# Design review: a minibinder against acetyltransferase YpeA

The target is acetyltransferase YpeA from Micrococcus luteus.

Target sequence: MTADRAAAPAATPDAAPAAVVVRTATAADTDGIVAVWDAVFPEYNDPAAPQRHPRGSIERKLAWDDMLWVAERDGRIVGTVLGGYDGHRGWLYSLAVLPELRGLGVARRLVRAAEERLAAEGCPRVNVQVYSHNAEGVAFWETLGYANGPIFNLARSLL

Starting binder sequence: SDAERRLVATARPIGEQVARERGLEVAEIDLLRDLSGDLYANVTFSRNGKRVDNIWVYPEERR

Predicted starting complex, target first:
Amino acid sequence: MTADRAAAPAATPDAAPAAVVVRTATAADTDGIVAVWDAVFPEYNDPAAPQRHPRGSIERKLAWDDMLWVAERDGRIVGTVLGGYDGHRGWLYSLAVLPELRGLGVARRLVRAAEERLAAEGCPRVNVQVYSHNAEGVAFWETLGYANGPIFNLARSLL
Amino acid sequence: SDAERRLVATARPIGEQVARERGLEVAEIDLLRDLSGDLYANVTFSRNGKRVDNIWVYPEERR
Repeated sequence: MTADRAAAPAATPDAAPAAVVVRTATAADTDGIVAVWDAVFPEYNDPAAPQRHPRGSIERKLAWDDMLWVAERDGRIVGTVLGGYDGHRGWLYSLAVLPELRGLGVARRLVRAAEERLAAEGCPRVNVQVYSHNAEGVAFWETLGYANGPIFNLARSLL
Repeated sequence: SDAERRLVATARPIGEQVARERGLEVAEIDLLRDLSGDLYANVTFSRNGKRVDNIWVYPEERR
């Protein structure tokens, strides 16, 4: 969240109605995905941030599988979610929606499309990680049926 | 319903454009509800008679 945001009002009230398409990404979507990530994850330009090279990450993911979704509205990429199934559990990452499109259900729709695909792969459970201080993120996932478990999340850098 | 009819009318040209861009054909358009109960059109594509991909089209909605 947030920073110098537009903690101001939600998306502009005069945005024209338009259908939202949720689909897997292709390489042609790379610029749009980067634009969404730049707008939502301001840490991208921070040298300490783990997403310093978004184009490389997108390229590697698309070569790995097709579990990268975009939401498109009026020919513009407005949201993303990245998924994976490691044969044991599903995972979702990089859920992002442009601030001006928030409140329209775009994030929910991205998650539901990714979940449907994971279920079709036989995945029995989907996990997400949410920063401990991000109460809004936790609340969002809870509205979709995700629950916090009695499990520590532990990580180690391999770089 | 009228909402369903409008959604199909919206989804068909979108699906046809995606099909042209990808060298695919539109095989089917189905009205479904996702796990949250939101209505969408699932546009399924084919290549040489084999189903190969799909997109989800959600209706124009503001609130």

Every structure and every change in binding described here comes from prediction, not measurement.

## Round 1: Tyr58→Lys and Arg62→Val

With Tyr58→Lys and Arg62→Val, predicted binding is much weaker, and the starting sequence remains the working design. Binder Tyr58, in the third strand, pairs its backbone with target Val20 and rests against target Val22 and Arg109. Binder Arg62, in the tail, hydrogen-bonds to the backbone of target Ala15 and touches target Pro17. The variant cannot be placed reliably, and this round alone cannot separate the two mutations.

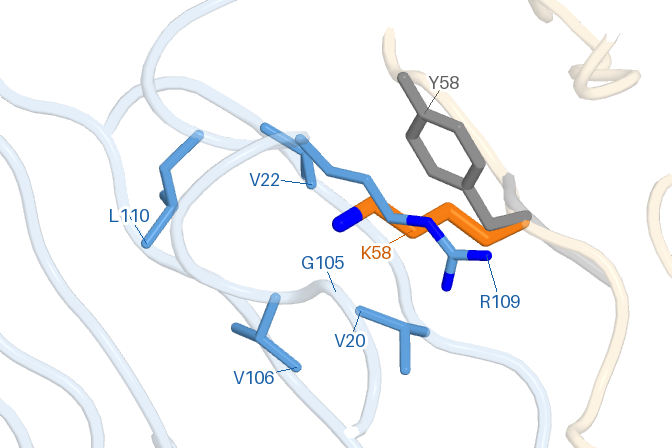
Tyr58→Lys overlaid on the earlier pose near target Val20, Val22 and Arg109, with the old side chain gray, the new one orange and target residues blue. Dashes in these pictures mark polar contacts in a single prediction; only those that persist from model to model count as bonds in the text.

## Round 2: Arg22→Gln

Arg22→Gln leaves predicted binding essentially unchanged and is not kept. Arg22, on the binder's helix, sits near the like charge of target Arg23, whereas glutamine makes no lasting contact. Any repulsion between the arginines apparently costs little.

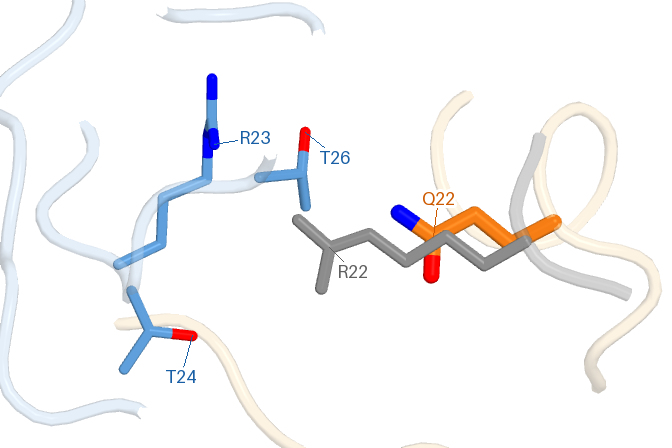
Arg22→Gln beside target Arg23, Thr24 and Thr26.

## Round 3: Asp34→Glu

Asp34→Glu is strongly disfavored by the calculation and is dropped. Asp34, in the binder's first strand, lies against Arg112 on a target helix. Glutamate keeps the charge and adds just one methylene group, yet no dependable pose results. This suggests that side-chain length matters here.

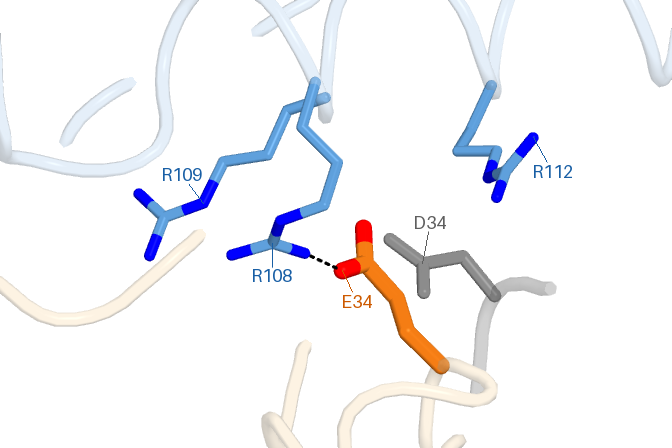
Asp34→Glu with target Arg108, Arg109 and Arg112.

## Round 4: Arg62→Val

On its own, Arg62→Val makes little difference to predicted binding, so the working design stands. Valine gives up the hydrogen bond to target Ala15 but still touches target Pro17. That tolerance points to Tyr58→Lys as the main problem in round 1, plausibly because it swaps an aromatic ring for a positive charge beside target Arg109.

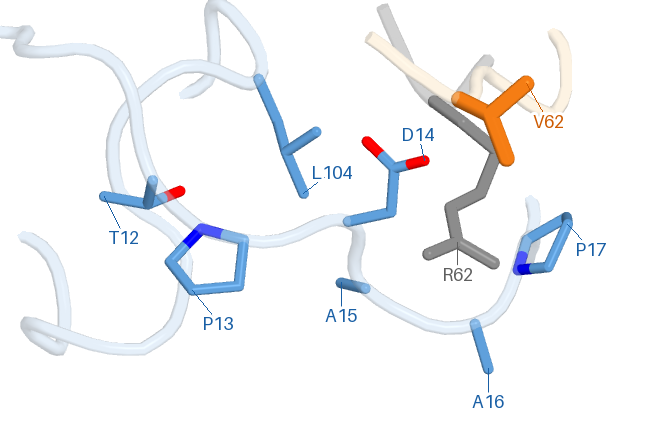
Arg62→Val near target Ala15, Pro17 and Leu104.

## Round 5: Trp56→Arg

Trp56→Arg makes predicted binding much stronger and enters the working design. In the binder's third strand, tryptophan lies against target Arg112, Ala113 and Glu116. Arginine preserves the backbone hydrogen bond with target Val22 and the contact with Ala113, and forms a salt bridge with Glu116.

Binder Leu35 also gains packing and a backbone hydrogen bond to target Glu116, while binder Glu60 loses touch with target Ala19. The gain probably comes from giving the target's carboxylate both a positive partner and a hydrogen bond from the binder's loop.

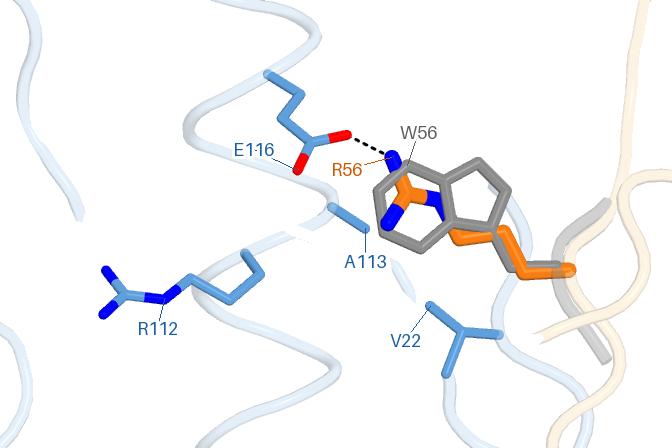
Trp56→Arg among target Val22, Arg112, Ala113 and Glu116.

## Round 6: Ile14→Leu and Tyr58→Asn

Predicted binding is sharply reduced by Ile14→Leu with Tyr58→Asn, and neither is retained. Ile14, on the binder's helix, touches target Val21, and leucine would alter that fit. Asparagine is probably too small and polar to replace tyrosine against target Val22 and Arg109. The variant has no trustworthy pose, and either mutation could be responsible.

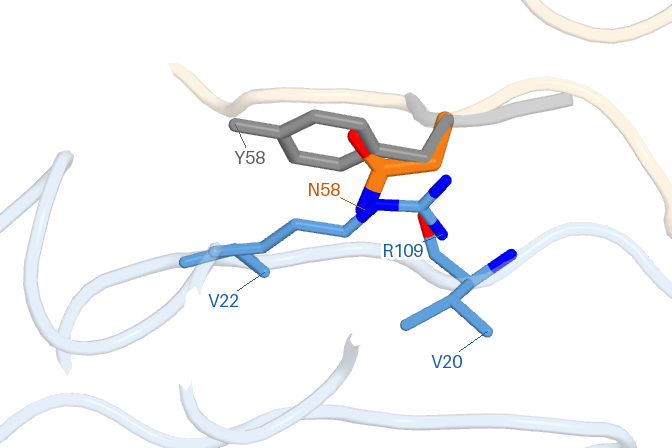
Tyr58→Asn superimposed on the earlier pose, with target Val20, Val22 and Arg109.

## Round 7: Asp34→Glu and Glu60→Arg

Combining Asp34→Glu with Glu60→Arg gives much weaker predicted binding, and the pair is discarded. In the working design, tail residue Glu60 touches target Pro17 and Ala18, but the variant's contacts are too uncertain to read. Asp34→Glu alone causes a large loss in round 3, so this says little about the arginine.

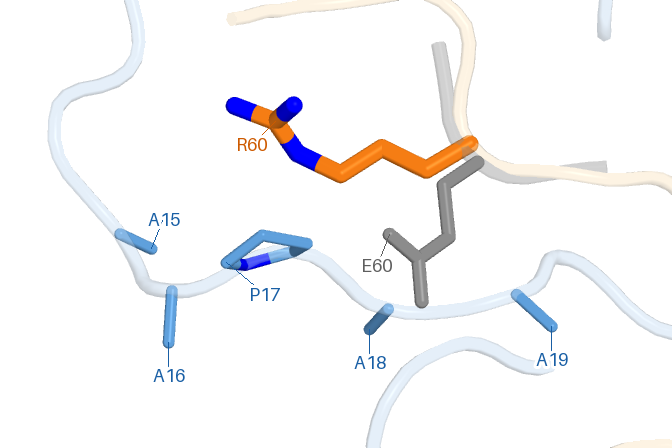
Glu60→Arg beside target Pro17, Ala18 and Ala19.

## Round 8: Arg56→Glu and Glu60→Val

The calculation heavily disfavors Arg56→Glu with Glu60→Val, leaving the working design in place. No reliable complex emerges. Reversing the charge at binder position 56 would turn the salt bridge with target Glu116 into a repulsion. That is a likely cause, although the valine may contribute.

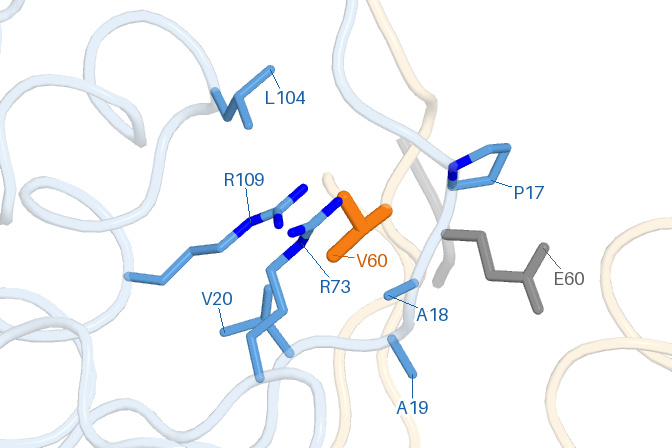
Glu60→Val overlaid on the earlier pose near target Pro17, Ala18 and Arg73.

## Round 9: Arg56→Tyr

Arg56→Tyr greatly reduces predicted binding and is not adopted. Tyrosine keeps the backbone bond with target Val22 and the contact with target Ala113, but cannot form the salt bridge.

The binder shifts: its Asp34 and Leu35 come away from target Arg112, and Leu35 loses its hydrogen bond to target Glu116. New hydrogen bonds from binder Arg22 to target Thr24 do not compensate. Binder Arg56 thus seems to help hold the neighboring contacts in position.

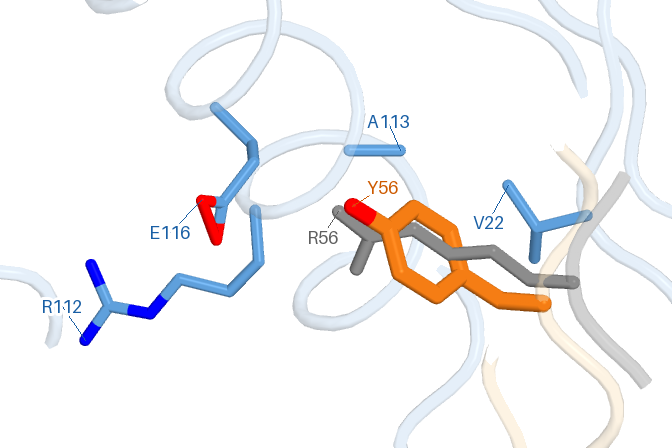
Arg56→Tyr with target Val22, Arg112, Ala113 and Glu116.

## Round 10: Asp34→Trp and Glu60→Tyr

After Asp34→Trp and Glu60→Tyr, predicted binding is far weaker, so both are set aside. Bulky rings replace acids beside target Arg112 and beside target Pro17 and Ala18, and the model finds no convincing placement. The earlier sensitivity of binder position 34 makes tryptophan the likelier cause, but it is not tested alone.

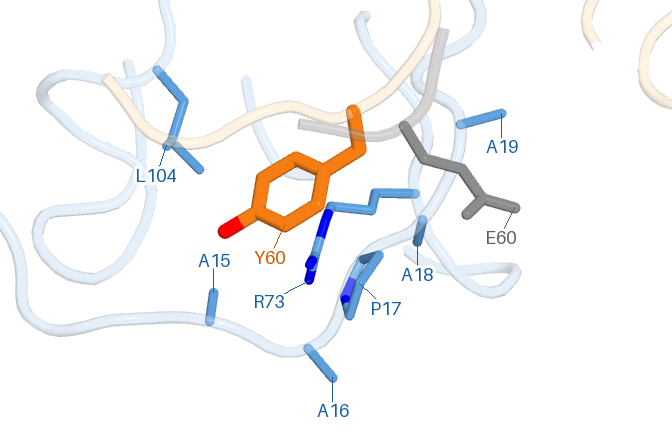
Glu60→Tyr laid onto the earlier pose near target Pro17, Ala18 and Arg73.

## Round 11: Arg56→Val

Arg56→Val is strongly disfavored in the prediction, and arginine stays. Valine generally suits a strand, but it is short and uncharged, and the variant has no dependable pose. As with tyrosine, losing the salt bridge to target Glu116 is the simplest explanation.

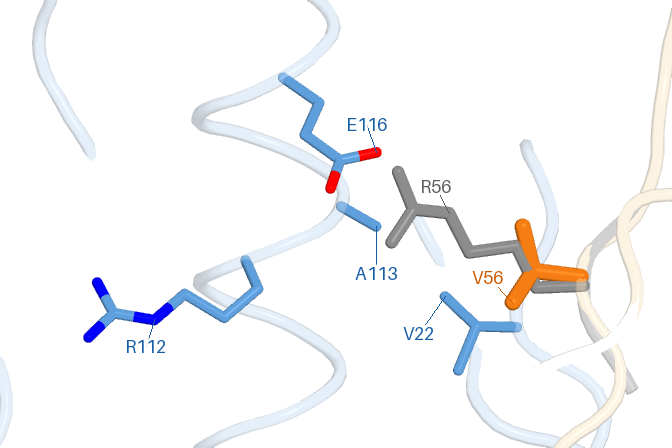
Arg56→Val near target Val22, Ala113 and Glu116.

## Round 12: Arg22→Trp

Predicted binding is about the same with Arg22→Trp, which is not carried forward. Tryptophan rests against target Arg23 and removes the like-charge pairing, while binder Ile14 loses contact with target Val21. These effects may cancel, or each may be small.

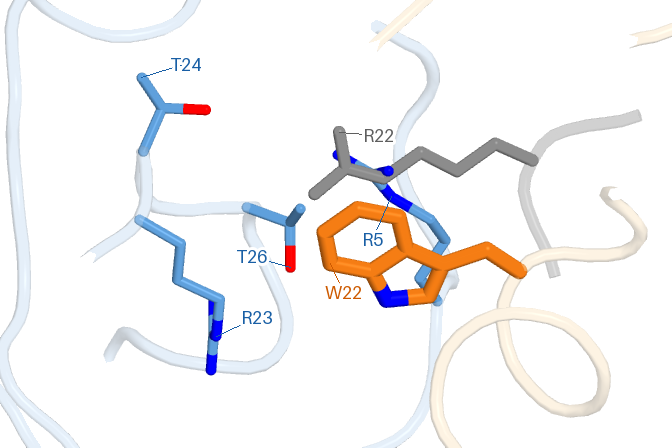
Arg22→Trp beside target Arg23, Thr24 and Thr26.

## Round 13: Glu61→Val

Glu61→Val leaves predicted binding effectively unchanged and is not kept. The salt bridge to target Arg109 gives way to a backbone hydrogen bond with target Ala18 and packing against target Val20, Arg73 and Leu104. Binder Arg63 also reaches target Glu100. The tail appears able to trade one set of contacts for another.

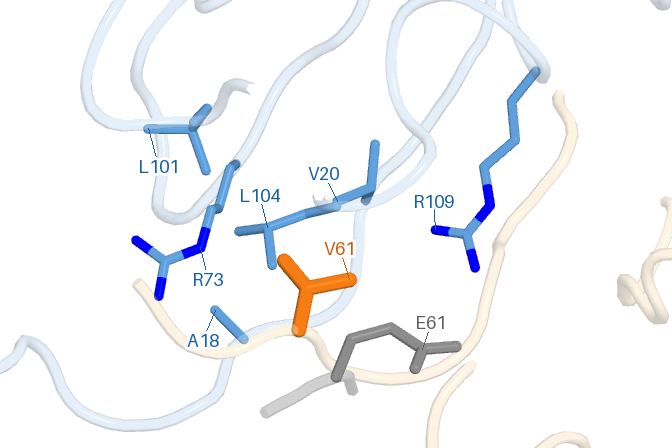
Glu61→Val among target Ala18, Val20, Arg73, Leu104 and Arg109.

## Round 14: Glu60→Arg and Arg62→Phe

Together, Glu60→Arg and Arg62→Phe reduce predicted binding, and the working design stands. Binder Arg60 touches target Ala18 but no longer Pro17. Binder Phe62 finds no steady partner, where the arginine only grazes target Asp14 and Ala15. Lost packing or added positive charge near target Arg73 could contribute, but neither mutation is isolated.

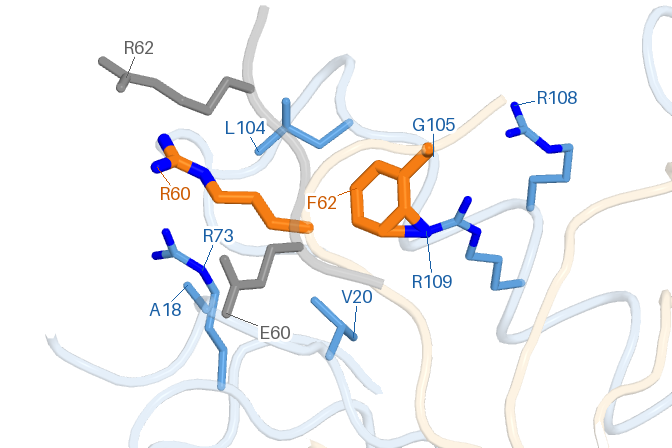
Glu60→Arg and Arg62→Phe with target Ala18, Arg73, Leu104 and Arg109.

## Round 15: Glu61→Gln and Arg63→Glu

Glu61→Gln with Arg63→Glu is neither favored nor disfavored by the calculation, and is not adopted. Binder position 61 loses its salt bridge with target Arg109, and position 63 its contact with target Leu104. Neither new residue settles on the target, suggesting that both contacts are dispensable.

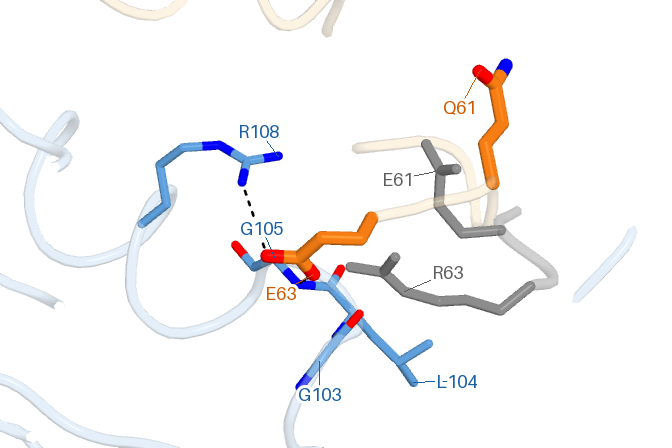
Glu61→Gln and Arg63→Glu near target Leu104 and Arg108, with the old binder overlaid on the new pose.

## Round 16: Asp34→Thr

With Asp34→Thr, predicted binding is much weaker, so aspartate stays. Threonine still touches target Arg112, but binder Leu35 loses its packing and hydrogen bond with target Glu116, and binder Asp38 loses its salt bridge with target Arg109. New tail contacts with target Ala18 and Ala19 do not make up for this. Aspartate may help shape the adjoining binder loop in a way that neither neutral, branched threonine nor longer glutamate can.

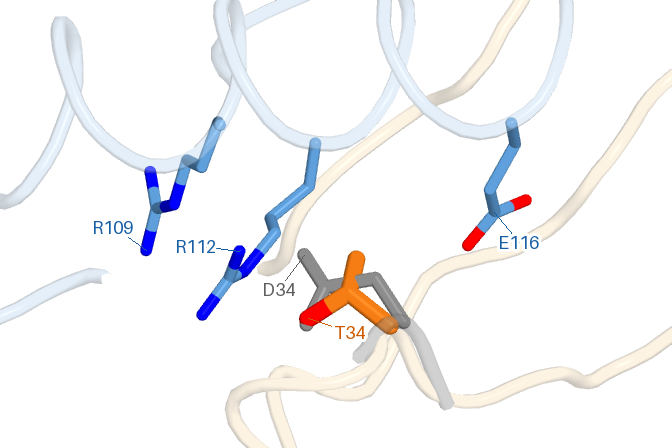
Asp34→Thr with target Arg109, Arg112 and Glu116.

## Round 17: Glu60→Asp and Glu61→Pro

Glu60→Asp and Glu61→Pro improve predicted binding, and both join the working design. Binder Asp60 leaves target Pro17, pairs its backbone with target Ala18, touches Ala19 and forms a salt bridge with target Arg73, despite the nearby like charge of target Asp74. Binder Pro61 exchanges the salt bridge with target Arg109 for contact with target Leu104. Proline may also stiffen the tail, but the gain belongs to the pair.

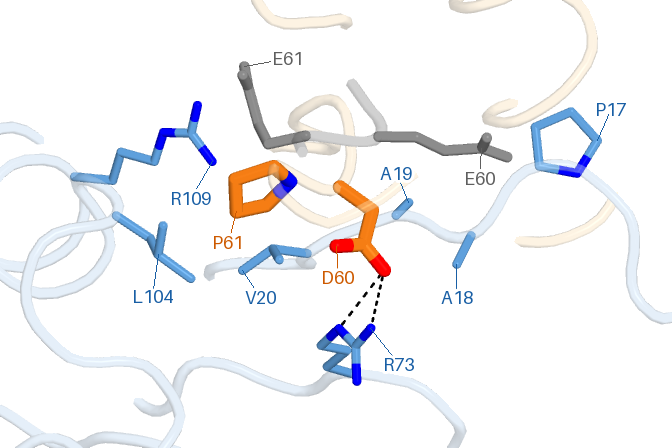
Glu60→Asp and Glu61→Pro among target Ala18, Ala19, Arg73, Leu104 and Arg109.

## The final design and what the target wants

The best design carries Trp56→Arg, Glu60→Asp and Glu61→Pro. Its interface is modelled with confidence, and its predicted binding is much stronger than that of the starting binder.

Final sequence: SDAERRLVATARPIGEQVARERGLEVAEIDLLRDLSGDLYANVTFSRNGKRVDNIRVYPDPRR

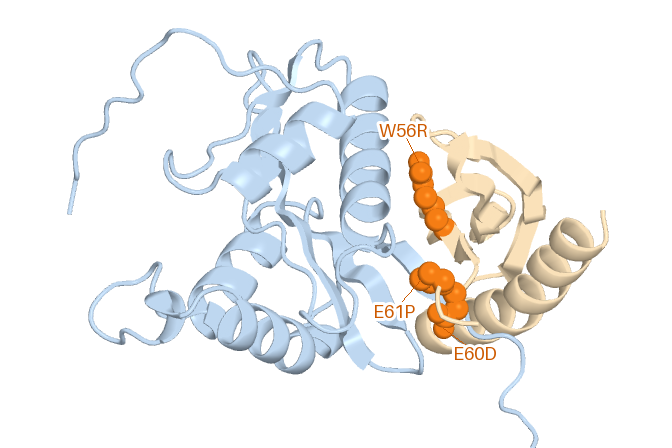
The whole final complex, with the target pale blue, the binder pale orange and the side chains that differ from the start as orange spheres.

The predictions favor a binder strand that pairs with the backbone of target Val20 and Val22, flanked by binder Ile14 and Ile55 against target Val21. On that strand they favor arginine at position 56, long and positive enough to reach target Glu116, over tryptophan, tyrosine or valine. Tyrosine appears worth keeping at position 58, although its replacements come only in double mutations.

Facing target Arg108, Arg109, Arg112 and Glu116, the favored models retain binder Asp34, Leu35, Ser36 and Asp38. Only position 34 is varied, and the calculation prefers its short acid even to glutamate.

In the binder's tail, the predictions favor Asp60 with Pro61, placing an acid at target Arg73 and a nonpolar ring at target Leu104. Binder positions 22 and 61 to 63 tolerate several substitutions with little predicted effect. The changes to avoid are removing the positive charge at binder position 56, replacing Asp34 and, less certainly, losing the ring at 58 or putting arginine at 60.